# Mutations in an antibody Fv directed at a putative bacterial response regulator

The target is a putative bacterial response regulator, or possibly one domain of it: MHGPLLLDTVARRAQLNGEPLDLAAREWAVLEVLLARVEKIVSKEAIIQAVANWGEELTPNAIEVYVSRLRAKLEPAGVKIRTVRGFGYMLEEFKEKKAGR

The starting Fv, numbered sequentially along its heavy (H:) and light (L:) chains, is: VH: EVKLEESGGGLVQPGGSMKLSCAASGFTFSKKVMDWVRQSPEKGLEWVAEINTKDKNYATNYAESVKGRFTISRDDSRSVVYLQMNNLKPEDTGIYYCTGDYFKYWGQGTTLTVSS VL: DIVLTQSPASLAVSLGQRATISCRASESVEDSYDSYANWFQQKAGQPPKFLIYAFSFRMSGVPARFSGSGSGTDFSLIIHPVEEDDTAVYFCQQVSDNSYTFGGGTKLEIK

Predicted structure:
Amino acid sequence: MHGPLLLDTVARRAQLNGEPLDLAAREWAVLEVLLARVEKIVSKEAIIQAVANWGEELTPNAIEVYVSRLRAKLEPAGVKIRTVRGFGYMLEEFKEKKAGR
Amino acid sequence: EVKLEESGGGLVQPGGSMKLSCAASGFTFSKKVMDWVRQSPEKGLEWVAEINTKDKNYATNYAESVKGRFTISRDDSRSVVYLQMNNLKPEDTGIYYCTGDYFKYWGQGTTLTVSS
Amino acid sequence: DIVLTQSPASLAVSLGQRATISCRASESVEDSYDSYANWFQQKAGQPPKFLIYAFSFRMSGVPARFSGSGSGTDFSLIIHPVEEDDTAVYFCQQVSDNSYTFGGGTKLEIK
């Protein structure tokens, strides 16, 4: 669980603000890796390795596409994936703007 | 053990041409973005050019001050990046650094002097 | 291009004290998706060395006495406690999609 985002890894179902969130298998895999390491920068190579351990194959270029698609689905609810150029991606800790934290 | 070694610098007259080379070792060169950065007392550090990997179709990008005059290229089989510099101007004078993997690796630099 | 203005141009700090180097950008060096503010150290006769990326993350092997802070248009490099080995010029950098620029540098001397 991460702010408005709920990932049920057993049922392989996602919700955003209580509504079903439709994720492709590769989008799910990338998001799951990032959720395991909130506020930590995860390289494309680390994502590839983690996904390979689950039987999925991704290229570095494909990861960029899936991150872009994840952003489009998650941004409206304030769930942010940040790019750190040359280093990788980071799922930011969820904070409502009014909380200021 | 990462090593970047620039060569090809020297003295050249304004309007002249020069080609710099950078030999790379100790990392997977073909998978890393490569850049040139120059340094002078007057302007400090100044990014010059970038060349991406094969996955990005070797896309290039240039600082406005060198666009149309400089060409960055790479030879992945030889692990070398090049900078062809044409129509050189006195303001191009400086130390030229080869840098890799988004500025994580740096060579020692090669000096270009453009002077009459 | 995003212009980076560093301050001060130079400073002298006593051993063990705190040095603060500021960088101001002409426009934000982050957006909804990207963080692209970095710091480099350059010692005399050497190429620049990458210290801090994405405002505040240390490169591997960089001592904890180096830290970065800030966001948007204003960010800083903080060195505390300052050691003799820290004599260098420090540069901020931004790495946007279309151009990369550096600050003018800040020379740090140990009194």

All structures and binding effects described here are inferred by computation, and none is observed experimentally.

## L:Y53T

In this model, L:Y53T appears to leave binding about level with the baseline, the best design so far. The framework tyrosine rests against I41, V84 and F87 (residues without a prefix belong to the target), whereas threonine reaches only F87. L:S35 loses its backbone hydrogen bond with T83, while L:Y100 gains contact with R85, which may offset the losses. The mutation is not kept.

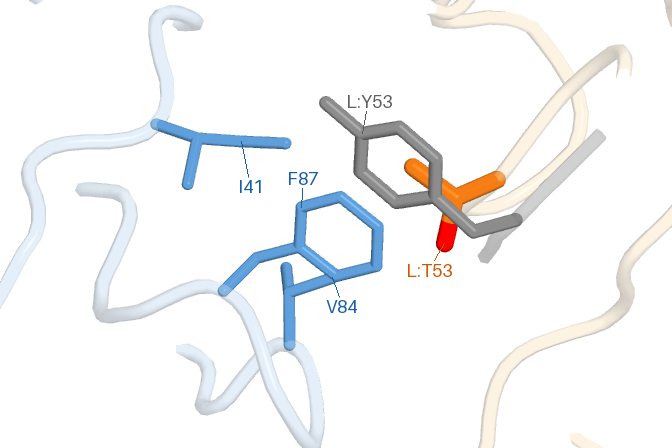
L:Y53T beside I41, V84 and F87, with the old side chain in gray, the new one in orange and target residues in blue. The close-ups each come from a single predicted structure, whose polar contacts are dashed; the text follows the consensus of the predictions, so the two can differ.

## H:D101T

After H:D101T, the binder shows a large loss in predicted affinity and is set aside. The CDR-H3 aspartate only grazes G86, yet the threonine variant cannot be placed reliably on the target. So slight a contact does not explain the result, though the aspartate may help shape its loop.

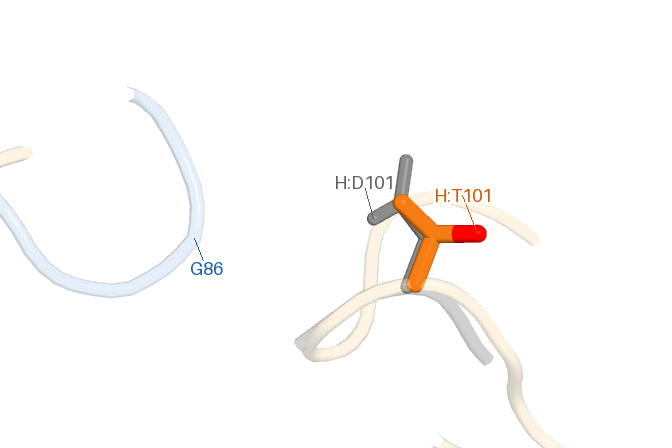
H:D101T near G86.

## L:Y33F

L:Y33F has essentially no net effect on computed binding, and the baseline stands. Removing the hydroxyl from this CDR-L1 residue costs a hydrogen bond to E75. The ring still lies against R71 and E75, and the backbone hydrogen bonds with R71 and T83 persist, so the hydroxyl seems dispensable.

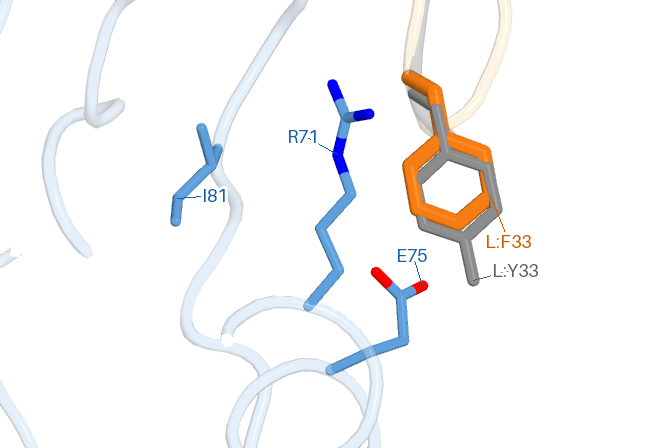
L:Y33F with R71, E75 and I81.

## L:Y53E

The L:Y53E variant is predicted to be a far weaker binder than the baseline and is discarded. With glutamate replacing the ring that covers I41, V84 and F87, no dependable pose emerges. Threonine is tolerated in this same background, so the likely problem is the cost of burying a charge against a hydrophobic patch.

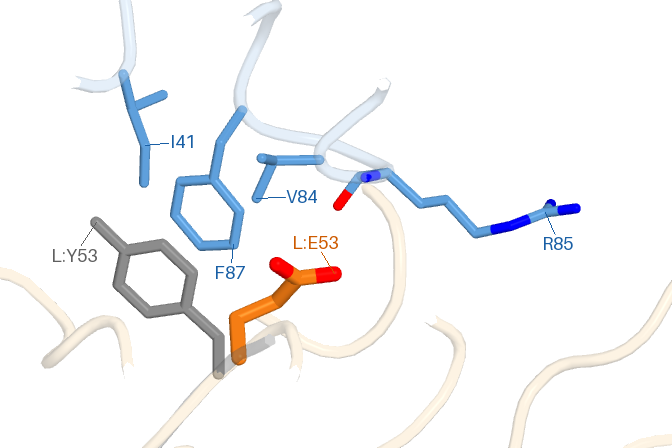
L:Y53E with I41, V84, R85 and F87.

## L:V95E

In the model, L:V95E makes the Fv better at binding the target. The CDR-L3 valine contacts R85 and hydrogen-bonds to it through the backbone, whereas glutamate forms a salt bridge with the arginine.

CDR-L1 also rearranges. L:D34 exchanges its hydrogen bonds to R82 and T83 for a salt bridge with R85, and the backbones of L:E30 and L:S32 bond to R82 in place of L:D31. Charge pairing around R85 plausibly contributes to the gain, and this variant becomes the baseline.

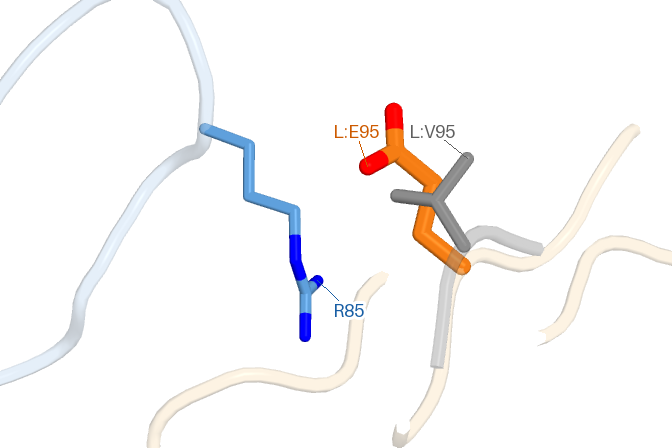
L:V95E beside R85, with the old binder superimposed on the new pose.

## L:Y53T with L:E95 in place

After L:Y53T on the new baseline, predicted affinity falls, so the tyrosine stays. Here it contacts I41 and F87, while threonine contacts V84 and F87, and L:Y33 gains contact with E75. Losing I41 may matter more in this pose. A mutation that is neutral in one background can thus be costly in another.

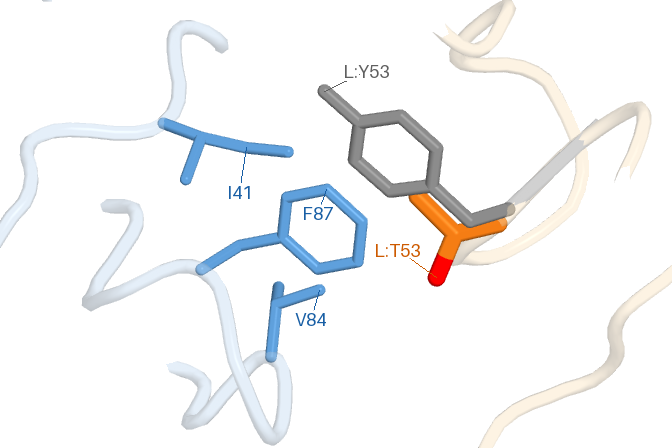
L:Y53T with I41, V84 and F87.

## L:Y33P

With L:Y33P, modelled binding is largely unchanged, and the mutation is not adopted. Proline retains contact with R71 and the backbone hydrogen bond with T83, while its other packing shifts from T83 to E75. L:D34 moves its salt bridge from R85 to R71 and bonds to T83, and L:Y36 gains a hydrogen bond to R85. These adjustments may compensate for the missing aromatic ring.

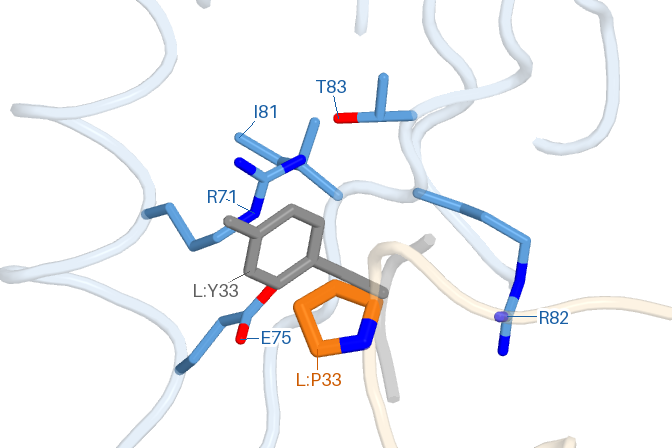
L:Y33P with R71, E75, I81, R82 and T83.

## L:D97N

The L:D97N variant is expected to bind much more weakly than the baseline and is dropped. This CDR-L3 aspartate forms a salt bridge with R85 in the starting design but now makes only marginal contact. Even so, replacing it with a neutral amide of similar size leaves no convincing pose. Longer-range attraction to R85 or a role in loop shape could be responsible, but the contacts do not settle the matter.

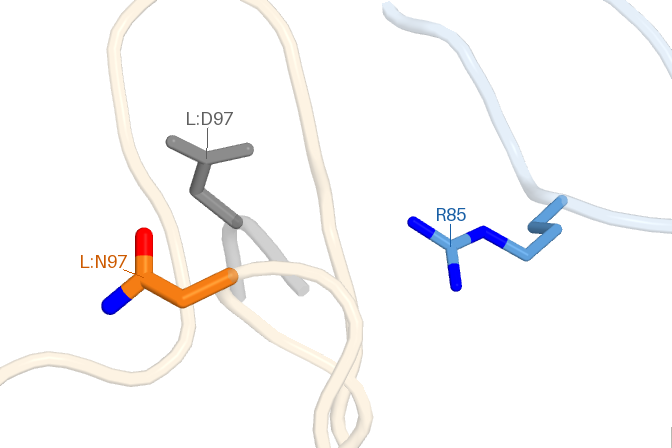
L:D97N near R85.

## L:Y36T

In this model, L:Y36T appears to improve binding, and it is carried forward. The CDR-L1 tyrosine lies against V84 and hydrogen-bonds to the backbone of R85, whereas threonine has no persistent contact with the target. The contacts therefore do not account for the gain, although a smaller side chain might relieve crowding.

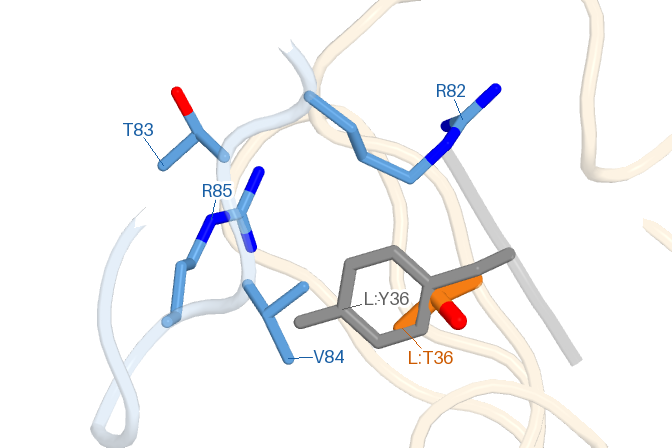
L:Y36T with R82, T83, V84 and R85.

## H:K104I

After H:K104I, predicted affinity drops sharply, and the baseline is retained. The CDR-H3 lysine lies against F87 and hydrogen-bonds to the backbone of G86. Isoleucine preserves the F87 contact but has no side-chain donor for that bond, and L:F50 also loses touch with F87. Hydrophobic contact alone seems insufficient here.

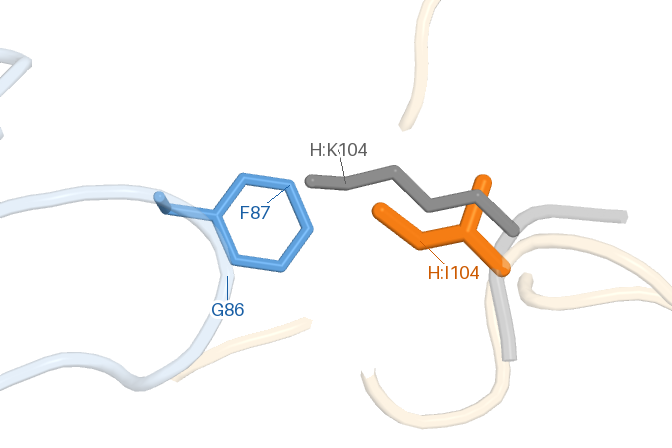
H:K104I beside G86 and F87.

## L:S32K

L:S32K makes little difference to computed binding and is not kept. Serine and lysine both hydrogen-bond to R82 through their backbone, which probably explains why this CDR-L1 position accepts so different a side chain.

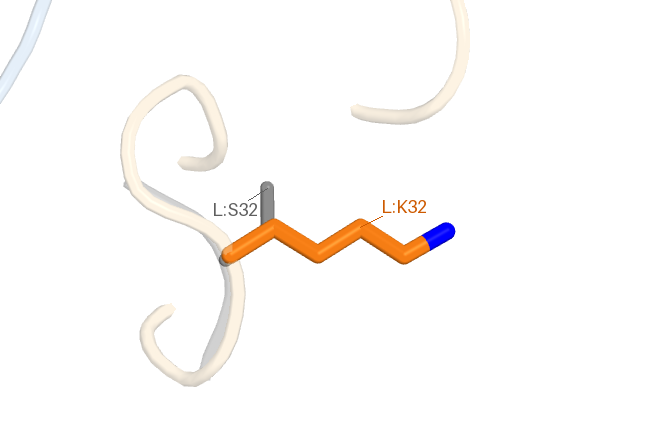
L:S32K, with no target residue close enough to be drawn.

## L:E95F

The L:E95F variant is predicted to be a stronger binder and replaces the baseline. In the L:T36 background, the glutamate has only a tenuous contact with R85, whereas phenylalanine packs against it. L:D34 gains contact with T83, and L:E30 loses its backbone bond to R82.

An aromatic face suits arginine, offering both broad packing and a possible cation–π interaction. The successive gains from glutamate and phenylalanine suggest that engaging R85 matters more here than carrying a particular charge.

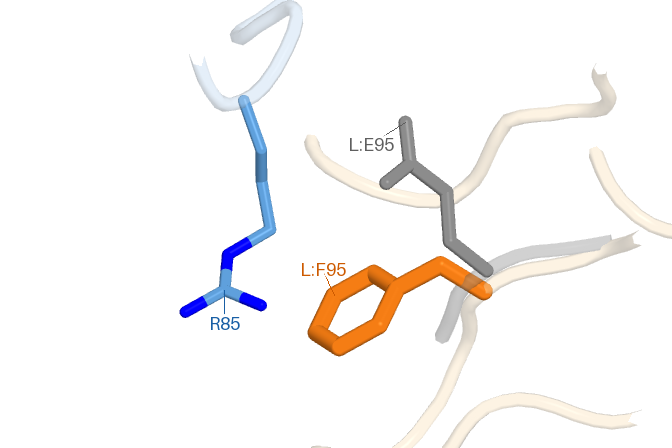
L:E95F beside R85.

## L:Y100W

In the model, L:Y100W leaves the Fv about as good a binder as before, so the tyrosine remains. Tryptophan lacks the hydroxyl of this CDR-L3 residue, loses its hydrogen bond to R85 and makes no lasting target contact. R85 also exchanges its salt bridge with H:E50 for one with L:D34, which may cushion the change.

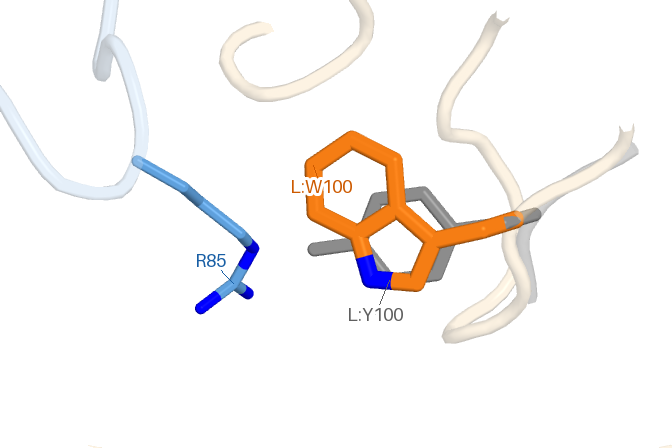
L:Y100W near R85.

## L:Y33F with L:T36 and L:F95 in place

After L:Y33F, predicted affinity is roughly at parity with the baseline, which is unchanged. Phenylalanine reproduces the packing against R71 and T83 and the backbone bond with T83, while L:E30 regains its bond to R82. The hydroxyl again appears unnecessary.

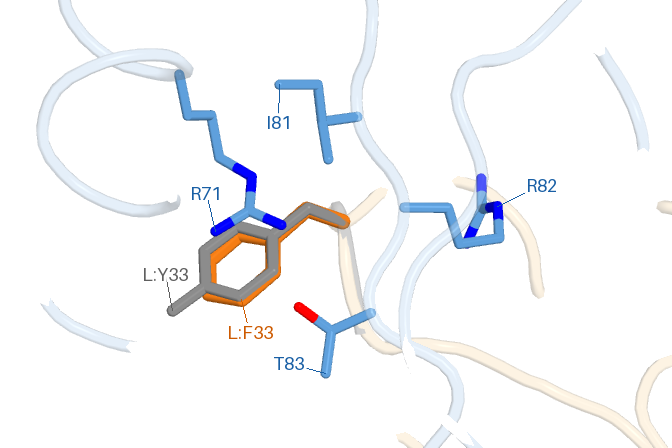
L:Y33F with R71, I81, R82 and T83.

## L:Y33P with L:T36 and L:F95 in place

L:Y33P now impairs modelled binding and is rejected. Proline keeps the R71 contact and the backbone bond with T83 but no longer packs against T83. L:Y53 gains contact with V84, yet the new polar contacts that accompanied proline earlier do not appear. Without them, the loss of the aromatic ring may go uncompensated.

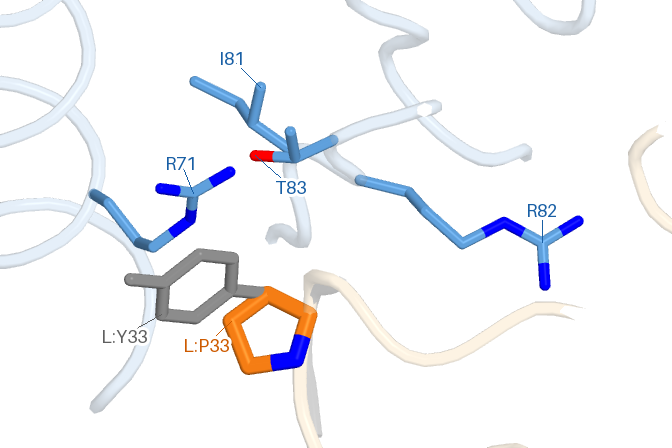
L:Y33P with R71, I81, R82 and T83.

## H:K104R

The H:K104R variant is predicted to bind about as well as the baseline and does not replace it. Arginine keeps both the F87 contact and the hydrogen bond to the G86 backbone. Alongside the isoleucine result, this suggests a need for a long, positively charged hydrogen-bond donor.

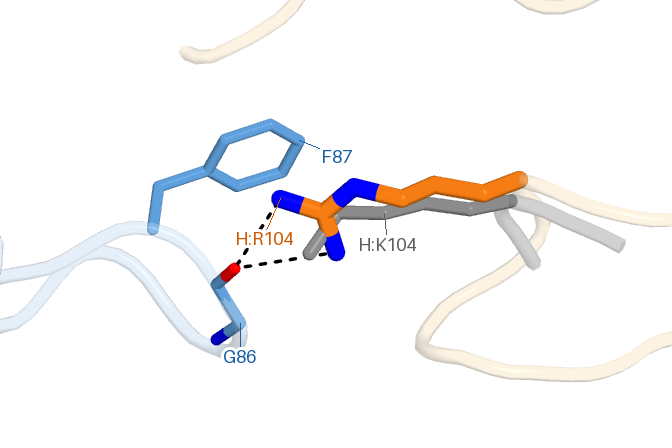
H:K104R beside G86 and F87.

## The final design

The best design overall carries L:Y36T and L:V95F, the latter reached by way of glutamate. It is predicted to bind far better than the starting Fv, although its modelled interface is only moderately certain.

Its sequence is: VH: EVKLEESGGGLVQPGGSMKLSCAASGFTFSKKVMDWVRQSPEKGLEWVAEINTKDKNYATNYAESVKGRFTISRDDSRSVVYLQMNNLKPEDTGIYYCTGDYFKYWGQGTTLTVSS VL: DIVLTQSPASLAVSLGQRATISCRASESVEDSYDSTANWFQQKAGQPPKFLIYAFSFRMSGVPARFSGSGSGTDFSLIIHPVEEDDTAVYFCQQFSDNSYTFGGGTKLEIK

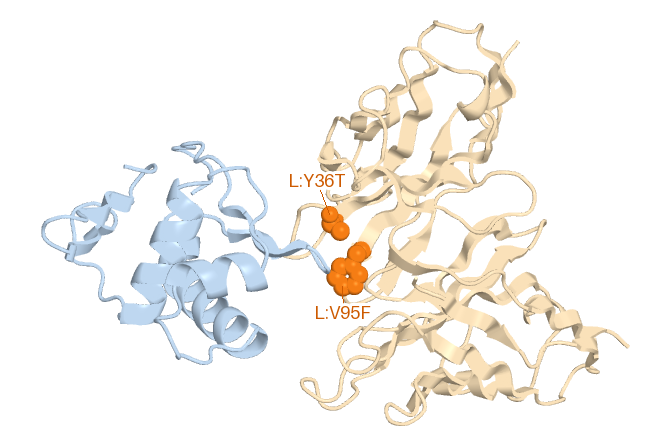
The final complex, with the target in pale blue, the binder in pale orange and the side chains that differ from the start as orange spheres.

## What the target wants from a binder

The predictions favor a binder centered on the target segment from R82 to F87. R85 is met by H:E50, H:Y102, L:F95 and L:Y100, a mixture of acidic and aromatic side chains, with phenylalanine the preferred residue at L:95. The hydrophobic surface of I41, V84, F87 and M90 is covered by L:F50, L:Y53, L:A54, L:F57 and L:M59. Of these, only L:53 is varied, and tyrosine is its safest choice. H:K56 adds a salt bridge to E64, also untested.

CDR-L1 holds R82 and T83 largely through backbone hydrogen bonds. The models accept serine or lysine at L:32, favor an aromatic ring at L:33 and prefer threonine to tyrosine at L:36. At H:104 they favor lysine or arginine, either of which can reach the G86 backbone while lying against F87.

The predictions argue against an acidic residue at L:53, a purely hydrophobic one at H:104 and, depending on the background, threonine at L:53 or proline at L:33. They also favor preserving H:D101 and L:D97, whose modelled importance is much greater than their slight contacts suggest.